A tyrosine flanked by arginine and glutamate stands out on one strand of the target, a mannose-6-phosphate isomerase type II C-terminal domain-containing protein. The surrounding site, formed by strands and loops, mixes aliphatic side chains with charges of both signs. The binder was a nanobody, numbered here sequentially along its chain, as is the target. All structures and outcomes were computed predictions, not measurements, and only experiment could confirm them.

Target sequence: MNVDSNEKVDRPWGYYINLYGDNNSGYRVKKIVVNVKGKLSLQSHDHRVEHWIIVKGEGRVIVGENCFSVGKGIHIYIPKKALHRIENIGEEDLELIETQIGDYLGEDDIIRYEDIYNRI

Starting nanobody: QVQLQESGGGVVGPGGSLRLACAFSGRTISTFLMAWFRQTPGEERDFVAAISRSGRKTSYGDFVEGRFTITRDNAKNTVNLQMNFLKPEDTADYYCAALDLSPPGPSSWYWGQGTQVTVSS

Backbone model:
């Protein structure tokens, strides 16, 4: 298996680590850590689906038309093109495992609609 | 307080066009992502289109295939959906939706009441 490095990628809301997979394998696994009060950009992807499993903390999720709270052990499915975001609403780091599956997993397959950290 | 009012729905033949409008009130539209969804009875809502606060980023559901265009006018507090080359499968209730992305607090969707679009021969 060809994996990206396990190097930590820092972001204003926290960080992620690429764990397994790449565009050639048709999947990619990341660990995502979101600081208290952190939130990811509201985004969508044209060519992949995502599965999120919450492993620590409390979050609020937007997926398509739905907004709901999640905690440890909850699975979230994100279809292609669905608007999605996760926000830490708890008092500790929010940690999740993200599995991306699709025919194209390039980092340019992203539409960022909103980013409270002004990256767009 | 935030209120969304759709208009422009109606009955049209296949291949026809309609322009849906959404009047936004209660706050300024400029802090909201705006979107259109549609729903047929007994089904979940389908994503139709979204437009960023500035209007510079748009996206569309797969079934749109270049036939619809979402636009916004922040000065007039409006969002429009131009719908061309309408097909019978486009028959649905169309909902304007606004996503509040302003801090503070968790984001949530605000919804209009919907406007019916019927495409029939």
């Amino acid at each position: 298996m060809n994996v990206d490095s396990n190097e930590k990628v820092d972001r204003p809301w926290g960080y992620y680590i690429n764990l397994y997979g790449d565009n050639n394998s048709g999947y990619r696994v990341k660990k995502i850590v979101v600081n208290v009060k952190g939130k990811l950009s509201l985004q969508s992807h044209d060519h992949r689906v995502e599965h999120w499993i919450i492993v620590k903390g409390e979050g609020r999720v937007i997926v398509g038309e739905n907004c709901f709270s999640v905690g440890k052990g909850i699975h979230i499915y994100i279809p292609k093109k669905a608007l999605h975001r996760i926000e830490n609403i708890g008092e500790e780091d929010l940690e999740l495992i993200e599995t991306q599956i699709g025919d194209y997993l390039g980092e340019d397959d992203i539409i960022r609609y909103e980013d409270i950290y002004n990256r767009i | 307080q935030v209120q969304l009012q759709e208009s422009g729905g109606g009955v049209v033949g296949p291949g026809g066009s309609l322009r849906l409008a959404c009047a936004f009130s209660g706050r300024t539209i400029s802090t909201f992502l705006m979107a259109w969804f549609r729903q047929t009875p007994g089904e979940e809502r389908d994503f139709v289109a979204a437009i960023s606060r500035s209007g510079r980023k748009t996206s569309y559901g797969d079934f749109v295939e270049g036939r619809f265009t979402i636009t916004r006018d922040n000065a007039k507090n409006t969002v429009n959906l131009q719908m061309n080359f309408l097909k019978p499968e486009d028959t649905a209730d169309y909902y304007c939706a606004a996503l509040d992305l302003s801090p503070p607090g968790p984001s949530s969707w605000y919804w209009g009441q919907g406007t019916q679009v019927t495409v029939s021969s």

In the starting model, binder Leu33 and Ser59 met that tyrosine, Tyr113, while binder Arg53 and Asp62 formed salt bridges with target Glu114 and Lys81, respectively. Framework residues and CDR3 Trp109 gathered around target Glu65. Each round was compared with the incumbent, the best design up to that point.

Round 1, P103S+P106L+S107T in CDR3, ranked better and became the incumbent. Thr107 kept serine's hydrogen bond to target Arg85, added a backbone hydrogen bond to Arg60 and rested against Ile62, plausibly through its extra methyl group. Binder Gly105 gained a backbone bond to target Glu87. Leu106 gave up proline's contact with target Arg60, and position 103 remained unengaged. No single swap could be credited.

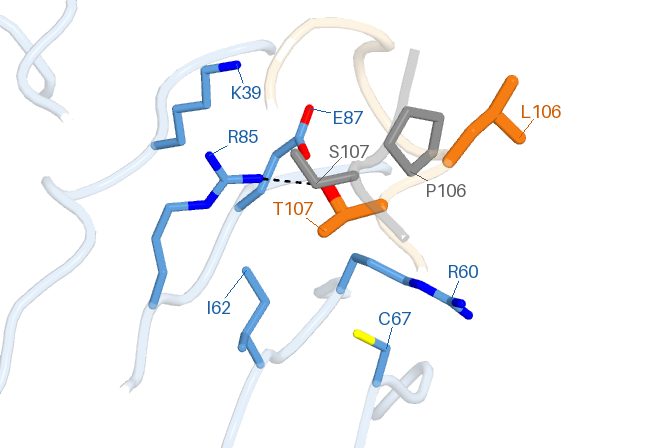
S107T and P106L are shown near target Arg60, Ile62 and Arg85, with old side chains gray, new ones orange and target residues blue. Throughout, dashed lines are the polar contacts of just the one model drawn; the text goes by what most predictions agree on, which may be fewer bonds.

In round 2, L99G+W109F in CDR3 was predicted to be severely damaging. Leu99 had lain against target Ile62, while Trp109 had hydrogen-bonded to the backbone of target Gly64 and covered Glu65 and Leu83. The variant could not be placed reliably, perhaps because both swaps removed nonpolar surface.

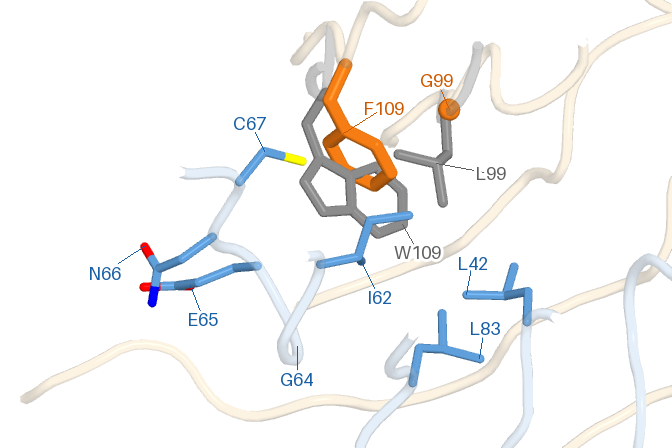
L99G+W109F is overlaid on the earlier pose, beside target Ile62, Gly64, Glu65 and Leu83.

Round 3, G105R in CDR3, ranked worse. Glycine's backbone bond to target Glu87 disappeared, and arginine only grazed that residue despite their opposite charges. Other CDR3 contacts formed, but binder Arg53 lost its salt bridge to target Glu114, suggesting a disturbance reaching beyond the loop.

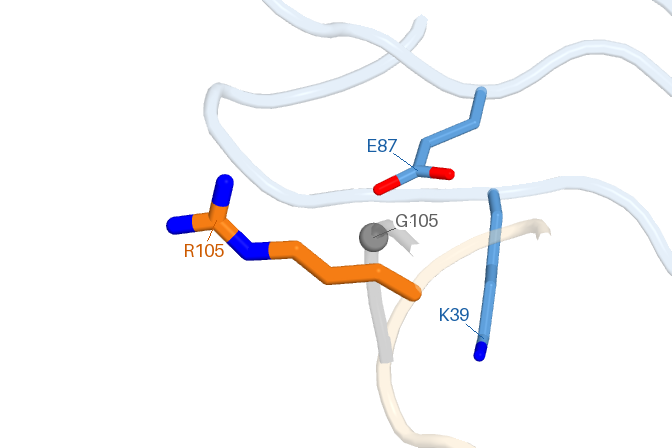
G105R appears near target Lys39 and Glu87, with the old binder overlaid on the new pose.

With S59G in CDR2, round 4 improved the modelled interface greatly, and the swap was retained. Serine had hydrogen-bonded to and leaned on target Tyr113; glycine bonded to it through the backbone. Binder Phe47 and Ala50 now reached target Leu83, and binder Arg53 recovered a backbone bond to Glu114 lost in round 1. Removing the side chain may have let this face settle closer.

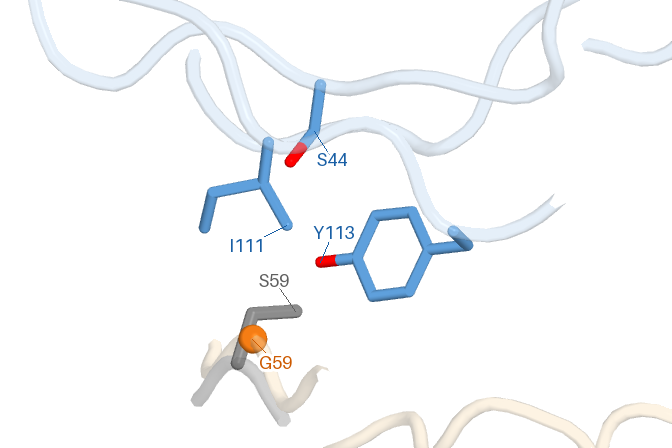
S59G is shown with target Ser44, Ile111 and Tyr113.

Round 5, P104G+G105P+S108T in CDR3, was predicted to be tolerated without advantage, so the incumbent stood. Pro105 traded glycine's backbone bond to target Glu87 for one to Arg60 and packed against Ile89, a possibly even exchange. Binder positions 104 and 108 stayed marginal.

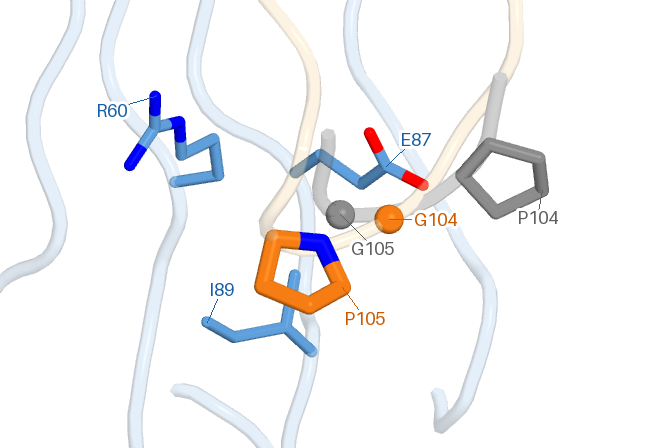
G105P and P104G are drawn beside target Arg60, Glu87 and Ile89.

The calculation strongly disfavored R53S+G105R+W109F in round 6. In CDR2, Ser53 lost all of arginine's interactions with target Glu114, including the salt bridge. Arg105 again lacked the bond to target Glu87. Phe109, smaller than tryptophan and without its ring NH, held target Glu65 but lost Gly64 and Leu83. Any of these losses could have contributed.

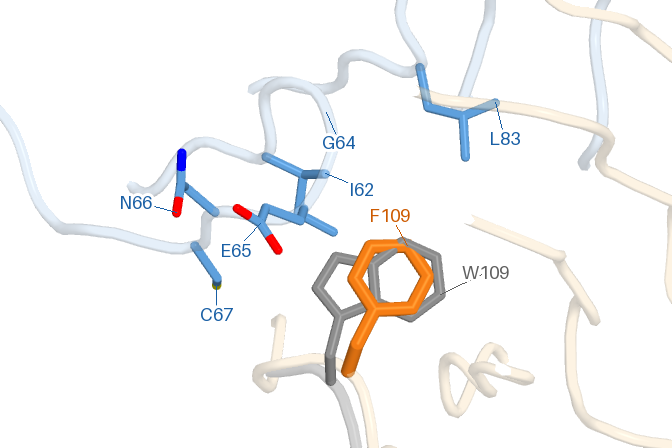
W109F is shown among target Gly64, Glu65 and Leu83.

Round 7, G59S+W109F, ranked far worse and yielded no dependable model of the complex. It undid the favorable glycine beside target Tyr113 and removed the indole that had reached Gly64 and Leu83, so both swaps were plausible causes.

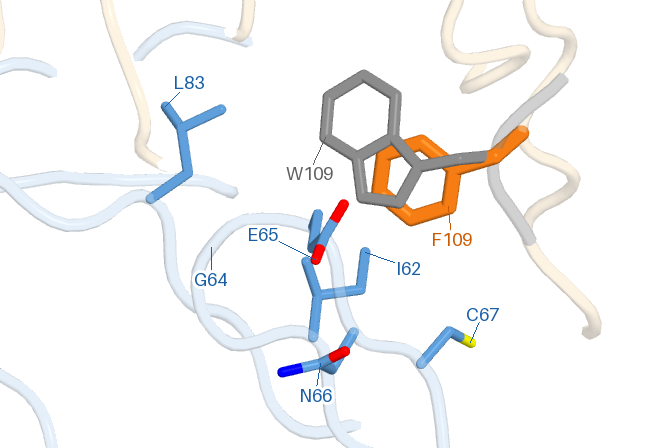
W109F appears with target Ile62, Gly64, Glu65 and Leu83.

In round 8, L99D+S108T in CDR3 was expected to hurt greatly. Leu99 had sat loosely by target Leu42, Ile62 and Cys67, and Ser108 had only brushed Cys67. No reliable arrangement emerged. Since Thr108 had been tolerated in round 5, a carboxylate in nonpolar surroundings was the likelier problem.

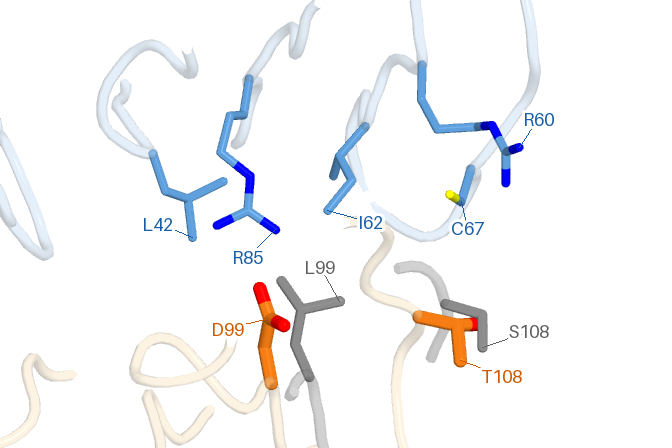
L99D+S108T is drawn near target Leu42, Ile62 and Cys67.

Round 9 brought S52F+K57Y+G105R, and the modelled interface deteriorated sharply. CDR2 Ser52 and Lys57 had both touched target Tyr113, where added rings may have caused crowding. The variant's position was uncertain, however, and G105R had already been unfavorable alone.

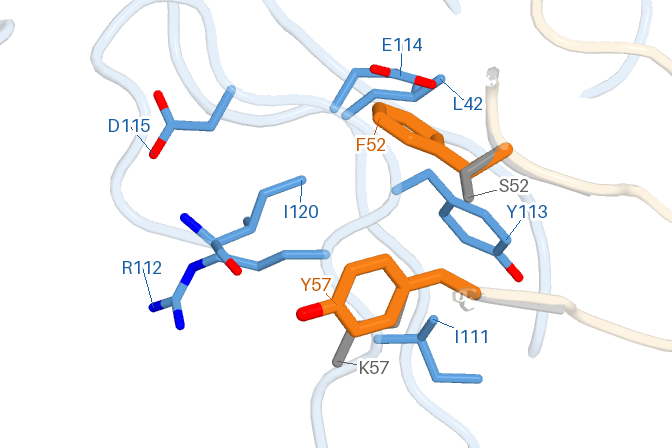
K57Y and S52F are overlaid on the earlier pose around target Ile111, Tyr113 and Glu114.

L33Y+T58Q+L101Y, in round 10, also ranked far worse. Tyr33 in CDR1 kept target Tyr113 and added Leu42 and Glu114. Tyr101 in CDR3 left target Leu42, kept Glu114, and gained Ile116 and a backbone bond to Lys39, while Gln58 in CDR2 stayed peripheral. Yet binder Arg53 lost its whole hold on Glu114, suggesting that the larger rings had displaced a more valuable partner.

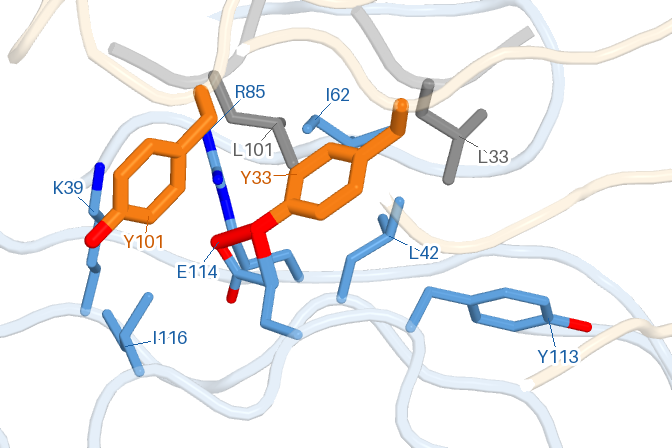
L101Y and L33Y are shown with target Lys39, Leu42, Tyr113 and Glu114.

Round 11, K57Y+W109F, was predicted to be highly damaging. Tyr57 contacted target Ile120 in place of Tyr113, and Phe109 again lost target Gly64 and Leu83. Binder Arg53 also lost its backbone bond to target Glu114. The costs of the two swaps could not be separated.

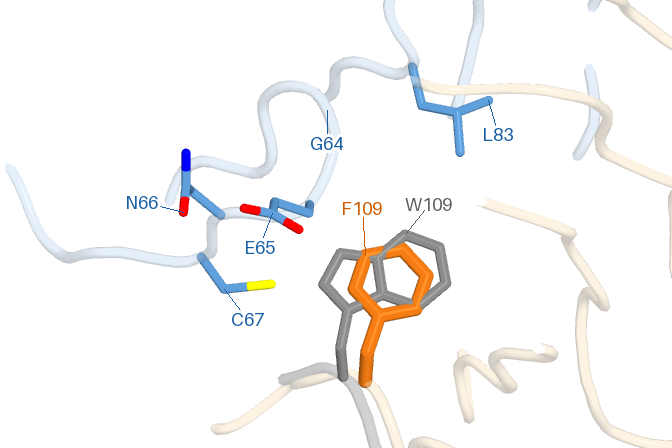
W109F is drawn beside target Gly64, Glu65, Cys67 and Leu83.

In round 12, S52W+G59V in CDR2 was strongly disfavored by the calculation. Ser52 had packed against target Tyr113, and Gly59 had bonded to it. Larger side chains probably left the tyrosine too little room, although there was no trustworthy structure to confirm this.

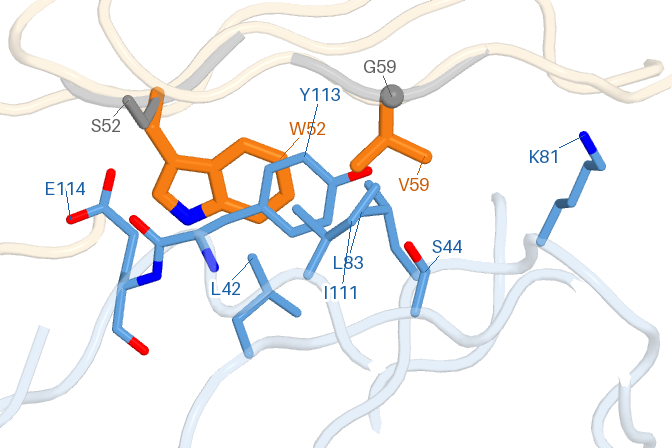
S52W+G59V is overlaid on the earlier pose near target Leu83, Ile111 and Tyr113.

Round 13 applied G105R alone to the Gly59 incumbent, and it ranked worse. As in round 3, the backbone bond to target Glu87 vanished, and this time binder Arg53 lost its backbone bond and packing with target Glu114 along with the salt bridge. New contacts with target Lys39 and Arg60 apparently did not compensate.

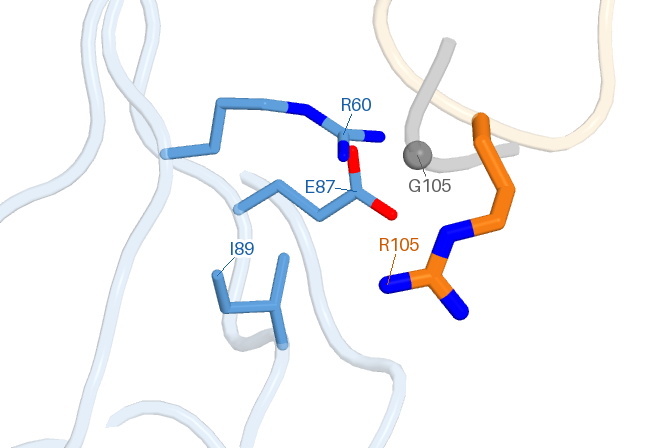
G105R is shown by target Arg60, Glu87 and Ile89, with the old binder overlaid on the new pose.

Round 14, L101P+P104V in CDR3, was predicted to be advantageous and was carried forward. Pro101 relinquished leucine's contact with target Leu42, kept Glu114, and made backbone hydrogen bonds to Lys39 and Arg85. The backbone of binder Ser103 also engaged Lys39, whereas Val104, like its predecessor, merely skimmed target Glu87. Proline's rigidity may have presented the loop's carbonyls to the basic side chains, although neither swap was tested alone.

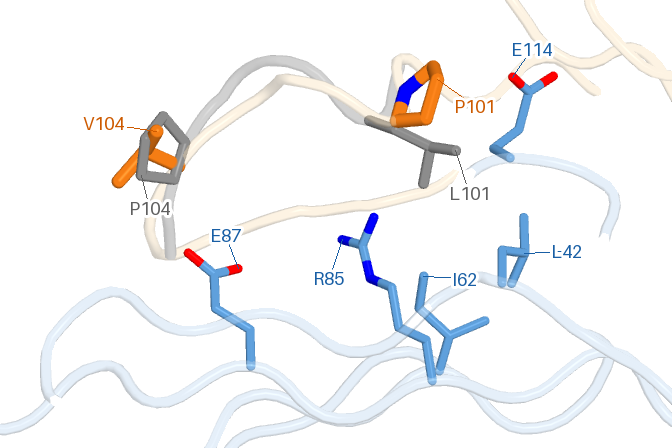
L101P+P104V appears with target Leu42, Arg85, Glu87 and Glu114.

T58I in CDR2 ranked about the same in round 15 and was not adopted. Both side chains made only glancing contact with target Ile111 and Tyr113, consistent with a position that contributed little.

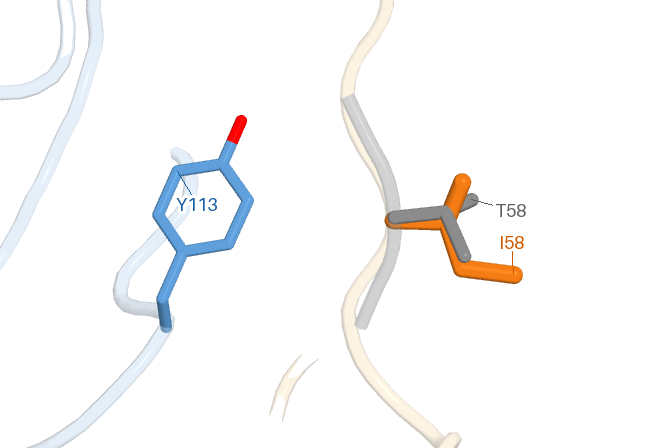
T58I is drawn next to target Tyr113.

In round 16, A50M+P101Q+G105R was expected to hurt severely, and no convincing complex was obtained. In CDR2, methionine may have overfilled alanine's place against target Leu83 and Tyr113. The other swaps altered CDR3 positions whose backbone had bonded to target Lys39, Arg85 and Glu87, so the cause remained unresolved.

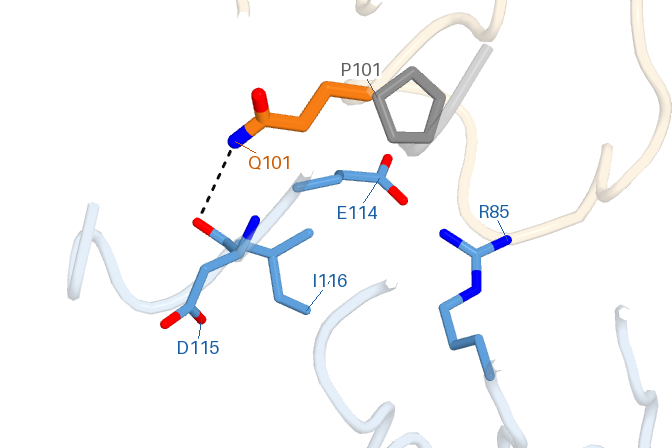
P101Q is shown near target Arg85, Glu114 and Ile116.

The best design was therefore the round 14 incumbent, carrying S59G+L101P+P103S+P104V+P106L+S107T. It ranked far better than the start, and its interface was predicted with confidence.

Final nanobody: QVQLQESGGGVVGPGGSLRLACAFSGRTISTFLMAWFRQTPGEERDFVAAISRSGRKTGYGDFVEGRFTITRDNAKNTVNLQMNFLKPEDTADYYCAALDPSSVGLTSWYWGQGTQVTVSS

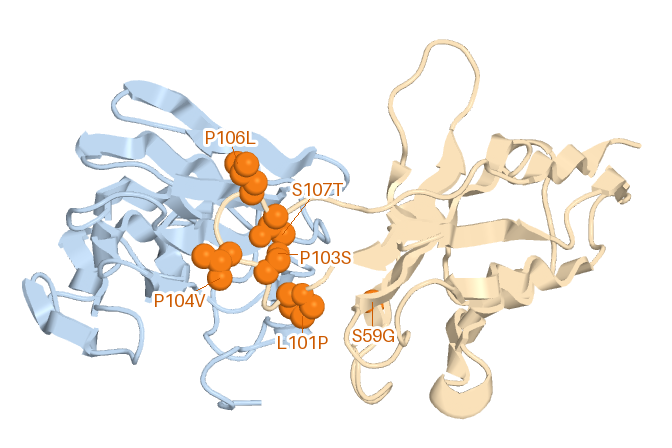
The whole final complex is shown with the target pale blue, the binder pale orange and side chains that differ from the start as orange spheres.

Overall, the predictions favored a close, uncrowded fit around target Tyr113, supplied by binder Leu33, Ala50, Ser52 and Lys57, with binder Arg53 pairing with the adjacent Glu114. Glycine at binder position 59 was the only benefit isolated by a single swap, although its own bond to the tyrosine was not among the final contacts. In CDR3, the preferred loop met target Lys39, Arg60, Arg85 and Glu87 largely through the backbone of Pro101, Ser103, Gly105 and Thr107, aided by the threonine hydroxyl. The favored designs also kept nonpolar Leu99 near target Ile62, and Trp109 spanning target Gly64, Glu65 and Leu83, though those binder positions were changed only in combinations. The calculations argued against arginine at 105 and, less directly, against added bulk around the target tyrosine, an acid or glycine at 99, phenylalanine at 109, and new contacts gained at the expense of the Arg53 salt bridge.